Mutations in a minibinder against a Caldilineaceae phosphatase domain protein

The target was the phosphotyrosine protein phosphatase I domain-containing protein of a Caldilineaceae bacterium.

Target sequence: MPSILIVCTANQCRSPLGEALLRQLLQADAKGADWQVESAGTWATNGRSAHPDMCIAAEESGLDLYQHQARNVDAISLEQYNLILTMEQSHKEALQIEFPSIRNRVFLLSEMLGVTYDIPDPIGGPLDDYRATVRELKRLLQLSLPRIIELTQST

Starting binder sequence: QLNPSQKAHLLAQGRRQGIHPATGELLPPGYEPPFEITKAELDALSDDEVIERYRAMLAEVARRRAA

Structure prediction before any mutation:
Amino acid sequence: MPSILIVCTANQCRSPLGEALLRQLLQADAKGADWQVESAGTWATNGRSAHPDMCIAAEESGLDLYQHQARNVDAISLEQYNLILTMEQSHKEALQIEFPSIRNRVFLLSEMLGVTYDIPDPIGGPLDDYRATVRELKRLLQLSLPRIIELTQST
Amino acid sequence: QLNPSQKAHLLAQGRRQGIHPATGELLPPGYEPPFEITKAELDALSDDEVIERYRAMLAEVARRRAA
Repeated sequence: MPSILIVCTANQCRSPLGEALLRQLLQADAKGADWQVESAGTWATNGRSAHPDMCIAAEESGLDLYQHQARNVDAISLEQYNLILTMEQSHKEALQIEFPSIRNRVFLLSEMLGVTYDIPDPIGGPLDDYRATVRELKRLLQLSLPRIIELTQST
Repeated sequence: QLNPSQKAHLLAQGRRQGIHPATGELLPPGYEPPFEITKAELDALSDDEVIERYRAMLAEVARRRAA
């Protein structure tokens, strides 16, 4: 079964949100409905919950992050994922440095639209920054879904 | 003590600011280096060498903001 990994730094804000959003979009799609979506961090503490403000903002959009448990990328087998999507260019490069065997499966999320920009970390900001992250990732993933499906099927 | 993921994380941040991950050399502004660091090279770097690269990145960022 195809599988996709979403990566940020701590696996407490952006990547758990991206995991939940992409899972929701795939469940509504004829090709990707049974695909697996997971998330991890390049500097995560295993077992930590999603950030409370991220959970609040996600819940306002019908997404439940309360059961999320953070994982660091070194605690999982990255070779199992068909596609790895990162929030920042530095996340992509960190994975390519540490895990050369998967370097061709790692993409910055915005590259799905043919551009290169990072998704800002909302940590330390007000609740509205977390809400803005939900809106931004929702739109970006909706637009990116066809390319995500295409790349996942070709690996 | 830094694990390999933490080392890779810091080196990647430095690289985005022009600090070569394997050598610590500052590359010219706007140059996208074709540099790579191998897994063997990553594993061979001490914590102090990685931190030195990161501190060089912080100094370069500060220098650019002052200019």

All structures, and all gains, losses or ties in binding, were computational estimates rather than measurements.

1. Binding after R16->K and I37->S was predicted to be far worse than that of the starting design. In the binder's first helix, R16 had formed a salt bridge with target E93 and rested against Q89 and S90, while binder loop residue I37 had covered target I97. The variant could not be placed reliably on the target. Lysine's shorter reach, serine's lack of nonpolar surface, or both may have been responsible.

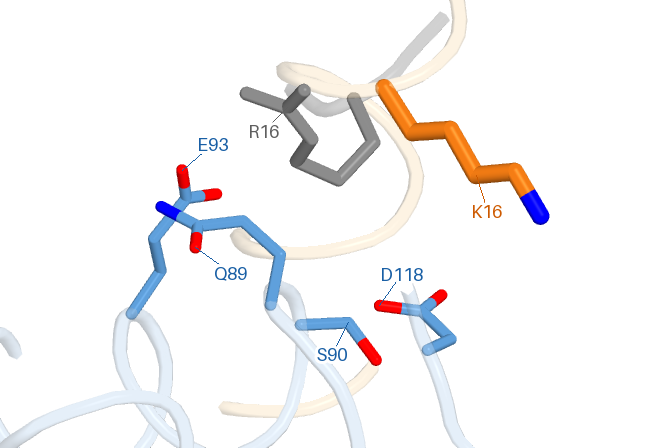
R16->K, overlaid on the earlier pose, with target Q89, S90 and E93 (old side chain gray, new one orange, target residues blue). In every panel, a dashed line is a polar contact in that particular model; some don't hold up in repeat predictions, and the text doesn't count them.

2. The variant with R15->K and R16->N seemed, by computation, to bind less strongly than the starting design, which remained the running best. Both binder arginines had formed salt bridges with target E93, and no dependable pose emerged for their replacements. Lysine kept the charge at position 15, but the short, neutral asparagine could not form a salt bridge and might not have reached target Q89 and S90.

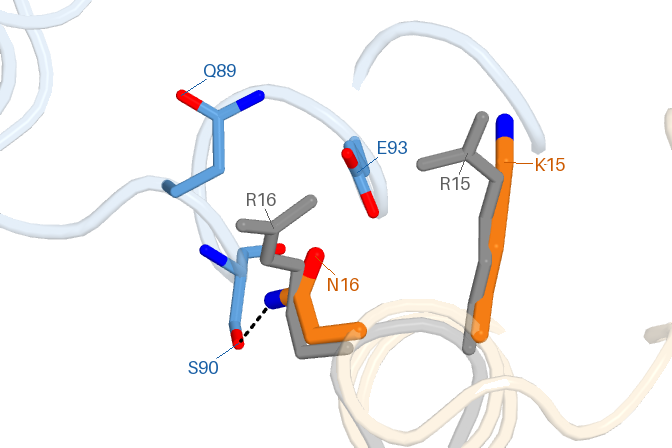
R15->K and R16->N with target Q89, S90 and E93.

3. R15->H with L42->F gave what was predicted to be a better binder, and it became the running best. Binder H15 lay against target E93 and replaced the former salt bridge with a hydrogen bond. In the second helix, binder L42 had contacted target I97 and E98, whereas F42 contacted only I97 in this model. Binder K39 also stopped packing against target E98. The compact histidine may have fitted E93 well, or the phenyl ring may have covered I97 better, but neither mutation was tested alone.

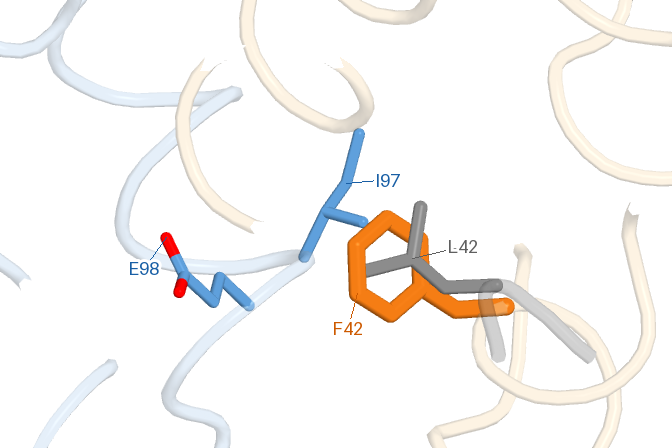
L42->F with target I97 and E98.

4. Put simply, F35->V and K39->L made the binder stick far more tightly in the prediction, and both were carried forward with H15 and F42. Binder loop residue F35 had touched target E93 and I97, while V35 touched only I97. Binder L39 kept the lysine's contact with target P100 but lost its hydrogen bond to the E98 backbone. Losing contacts did not itself explain the gain. Possibly valine relieved crowding near the charged E93, or leucine better suited the nonpolar proline ring.

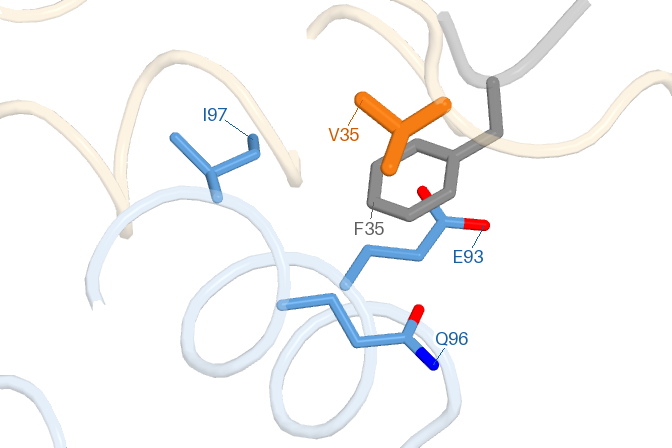
F35->V with target E93, Q96 and I97.

5. With A8->M and L10->M, computed binding was greatly weakened relative to the running best, design 4. The methyl group of binder A8 had sat against target A94 and I97, and binder L10 against target W43. The variant's placement was uncertain. Both positions stayed hydrophobic, which suggested a problem of shape, such as too little room for methionine at position 8.

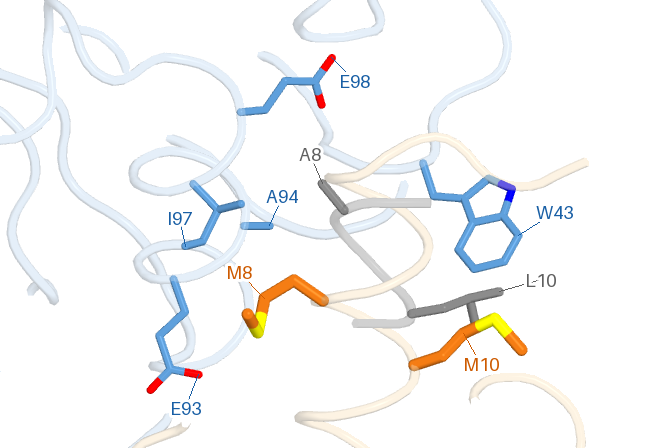
A8->M and L10->M with target W43, A94 and I97.

6. After A12->I and F42->V, predicted binding was much worse than that of the running best. In design 4, binder A12 had nestled among target S90, E93 and A94, and binder F42 had reached both I97 and E98 of the target. No reliable contacts could be assigned to the variant. The branched isoleucine may have held the helix away from the target, while the smaller valine may have left I97 less covered.

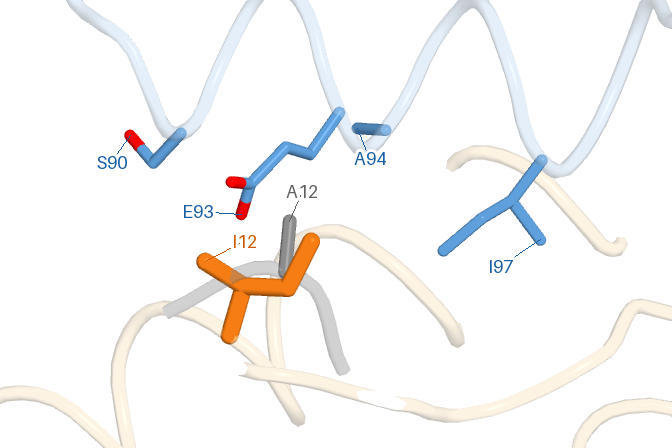
A12->I with target S90, E93, A94 and I97.

7. The design carrying A8->T and R16->M appeared in the calculations to bind far less strongly than the running best, and its pose was unresolved. Threonine added a branch and a hydroxyl where binder A8 had met the nonpolar target residues A94 and I97. Methionine kept some of the length with which binder R16 had lined target Q89 and S90, but had no charge to pair with E93. Either change could have caused the loss.

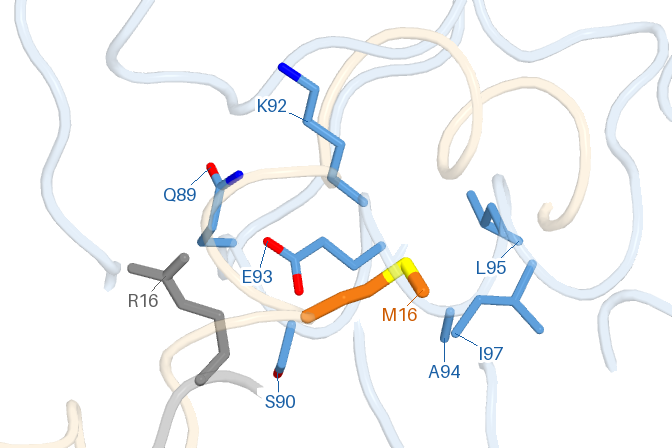
R16->M, overlaid on the earlier pose, with target Q89, S90 and E93.

8. S5->E with A8->R was expected to give a far worse binder than the running best. Binder S5 had made hydrogen bonds to target N72 and E98, so a glutamate there might have been repelled by E98. Arginine brought bulk and charge to the spot where binder A8 had fitted against target A94 and I97. The model offered no trustworthy arrangement in which to check either effect.

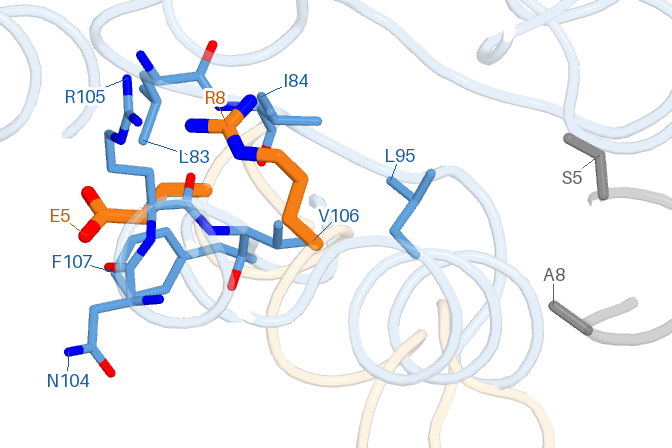
S5->E and A8->R, overlaid on the earlier pose, with target L83, I84, L95 and R105.

9. In short, A8->M and L10->F made the modelled binder hold on far less tightly than the running best. The contacts of binder A8 with target A94 and I97, and of binder L10 with target W43, gave way to an ill-defined pose. Phenylalanine can stack on tryptophan, yet this design fared poorly, as design 5 had. Their shared M8 was a plausible cause, although both had also lost L10.

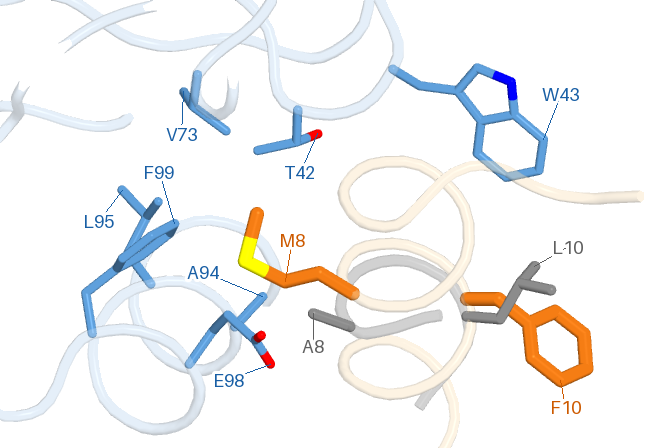
A8->M and L10->F with target W43, A94, L95 and E98.

10. For A8->R and H15->M, the prediction was sharply weakened binding relative to the running best, with no settled pose. The methionine side chain could not donate a hydrogen bond to target E93, the partner of binder H15. Arginine may again have been too large for the space between the binder helix and target A94 and I97, consistent with the losses that accompanied every larger residue tried at position 8.

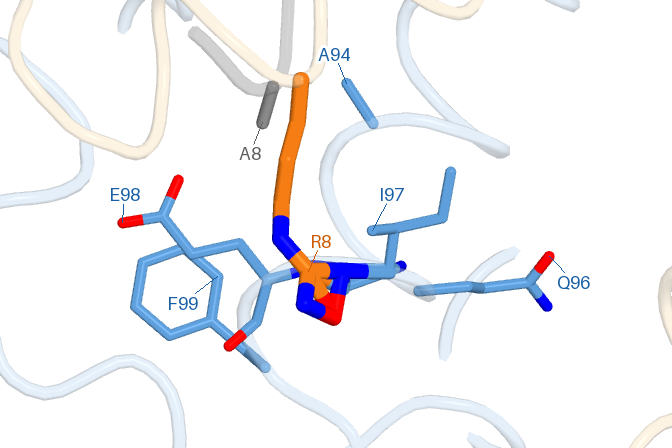
A8->R with target A94, I97 and E98.

11. Binding after Q6->F and R16->L was computed to be far poorer than that of the running best. Binder Q6 had leaned on target W43, and binder R16 had paired with target E93 beside Q89 and S90. The variant was not docked with any certainty. If phenylalanine offered useful aromatic contact with W43, it was apparently outweighed, perhaps by the salt bridge that leucine could not form.

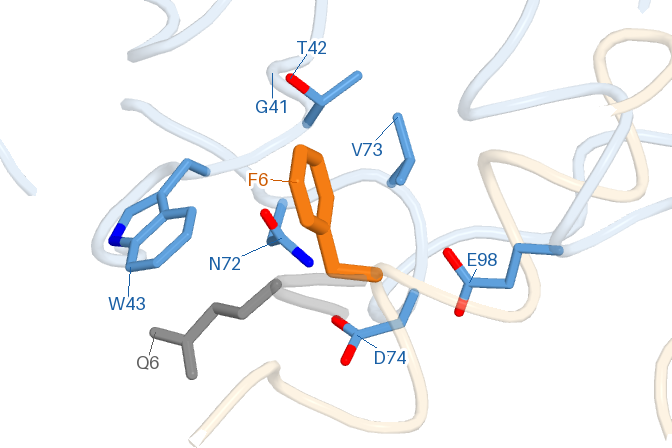
Q6->F, overlaid on the earlier pose, with target T42, W43 and N72.

12. The S5->R and Q6->M variant seemed, as modelled, to bind much less strongly than the running best. Binder S5 had hydrogen-bonded to target N72 and E98, and binder Q6 had contacted target W43, but the new side chains could not be located reliably. Although arginine complemented the charge of E98, it may have been too long to reproduce serine's close-range bonds. Methionine's contribution could not be separated.

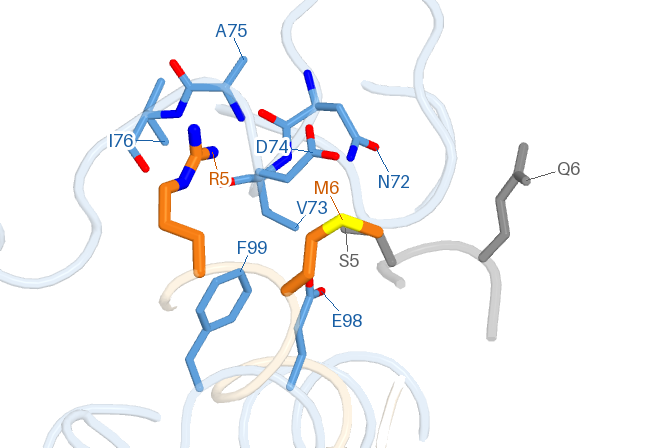
S5->R and Q6->M, overlaid on the earlier pose, with target N72, D74 and E98.

13. S5->N with H15->R yielded a binder predicted to be far worse than the running best, and its position on the target was unclear. Asparagine was still polar, but its extra length may have misaligned the bonds that binder S5 had made with target N72 and E98. At binder position 15, arginine displaced the histidine bonded to target E93. Arginine had paired with E93 in the starting design, so the contacts gave no clear reason to blame that reversion.

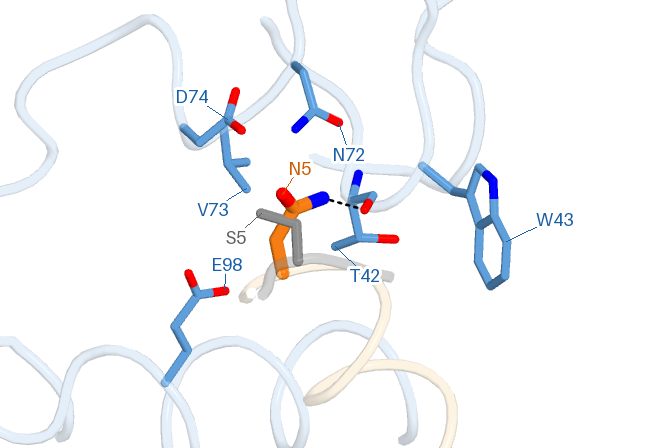
S5->N with target N72, V73, D74 and E98.

14. In plain terms, N3->H and Q6->S left the binder sticking far less tightly than the running best, according to the prediction. Binder loop residue N3 had only grazed target D74, while binder Q6 had rested on target W43. No convincing complex was obtained. Serine may have been too short to reach W43, but these modest contacts did not readily explain so large a drop.

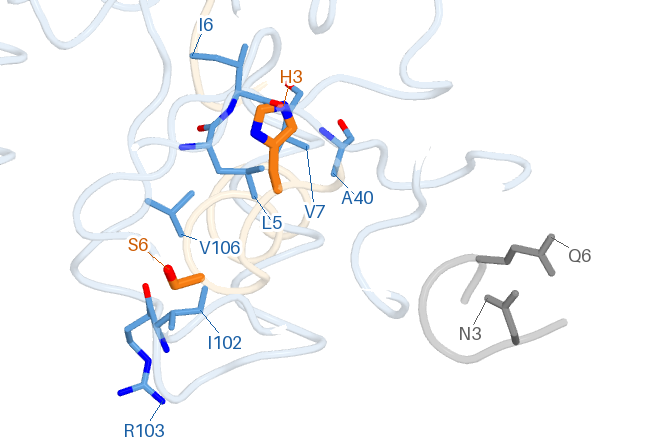
N3->H and Q6->S, overlaid on the earlier pose, with target L5, I6, V7 and A40.

15. With R16->H and L39->V, estimated binding was strongly weakened relative to the running best. Binder H16 only brushed target E93, having lost the salt bridge and the contacts with Q89 and S90. Binder V39 scarcely reached target P100, against which leucine had packed. New packing of binder A8 against target E98, and of binder L11 against target I97, did not compensate. Both replacements appeared too short for their partners.

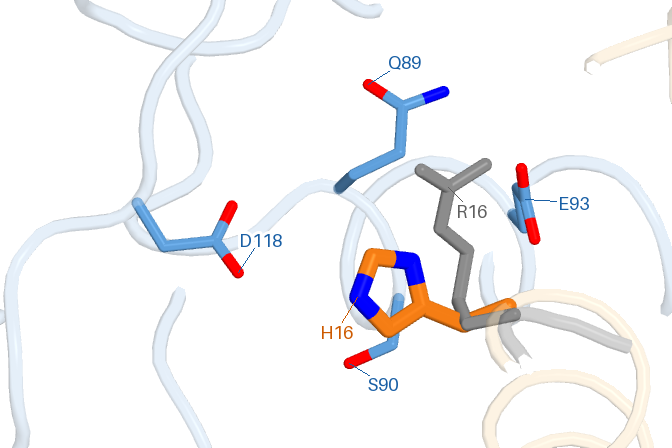
R16->H with target Q89, S90 and E93.

16. After L11->M and A12->V, binding was predicted to be far worse than that of the running best, and the binding mode was uncertain. Binder L11 had made only marginal contact with target I97, whereas binder A12 had fitted against target S90, E93 and A94. As with isoleucine in design 6, a branched side chain may have overcrowded position 12, though neither design isolated that mutation.

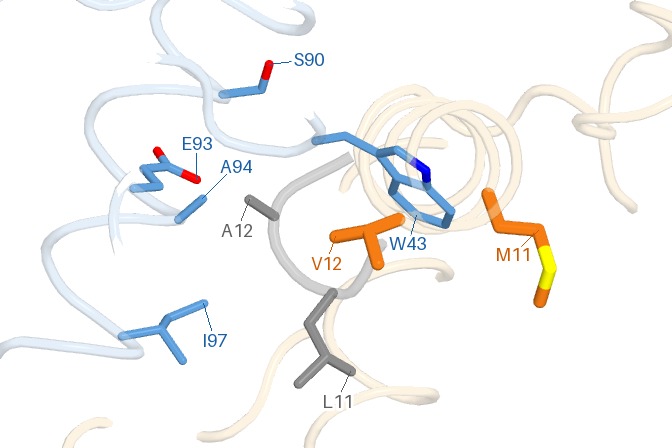
L11->M and A12->V, overlaid on the earlier pose, with target S90, E93, A94 and I97.

17. The variant with H9->N and L11->M appeared, by computation, to bind far less strongly than the running best and had no well-supported pose. Binder H9 had lain against target T9 and W43 and formed a hydrogen bond with T42. Asparagine retained polar groups but lacked the ring that probably supplied this packing. Binder L11 had been at the edge of target I97, but M11 also featured in design 16 and could have contributed.

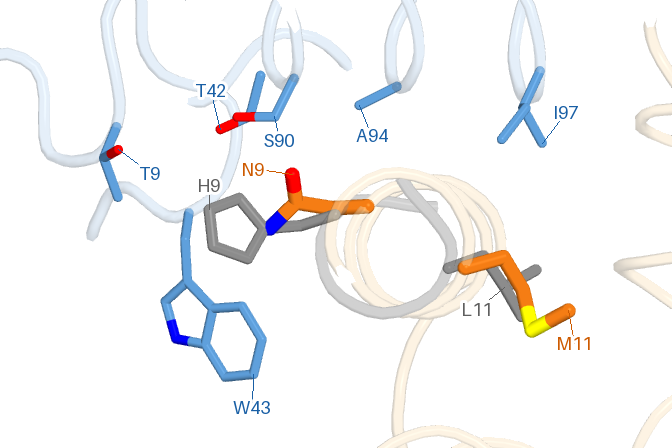
H9->N and L11->M, overlaid on the earlier pose, with target T9, T42 and W43.

The best design overall was design 4, which carried R15->H, F35->V, K39->L and L42->F. It was predicted to bind far better than the starting design, and its interface was modelled with confidence.

Final binder sequence: QLNPSQKAHLLAQGHRQGIHPATGELLPPGYEPPVEITLAEFDALSDDEVIERYRAMLAEVARRRAA

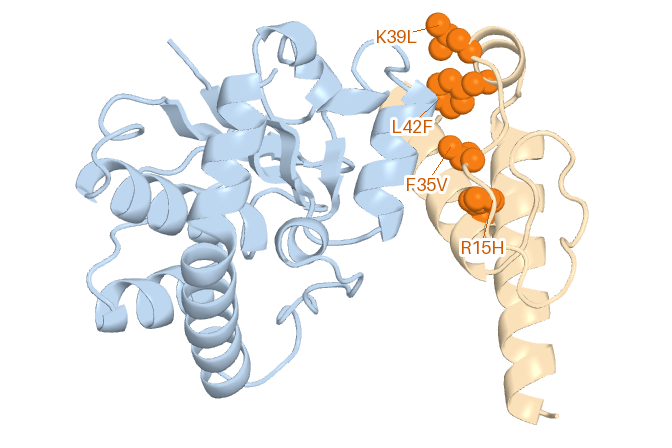
The whole final complex, with the target in pale blue, the binder in pale orange and the side chains that differ from the start as orange spheres.

Because mutations came in pairs, preferences at single positions remained inferences. The predictions favored a first helix with alanine at binder positions 8 and 12, close against the target helix bearing S90, E93, A94 and I97. They favored a small hydrogen-bonding serine at binder position 5 for target N72 and E98, and binder Q6, H9 and L10 around target W43, with H9 also bonded to target T42. Target E93 was best served by a long, positively charged arginine at binder position 16, alongside a hydrogen-bonding histidine at 15. Beyond that helix, the favored side chains were hydrophobic: binder V35, I37 and F42 over target I97, and binder L39 against target P100. The predictions disfavored designs that enlarged binder positions 5, 8 or 12, replaced R16, altered the residues facing target W43, or shortened binder I37, L39 or F42.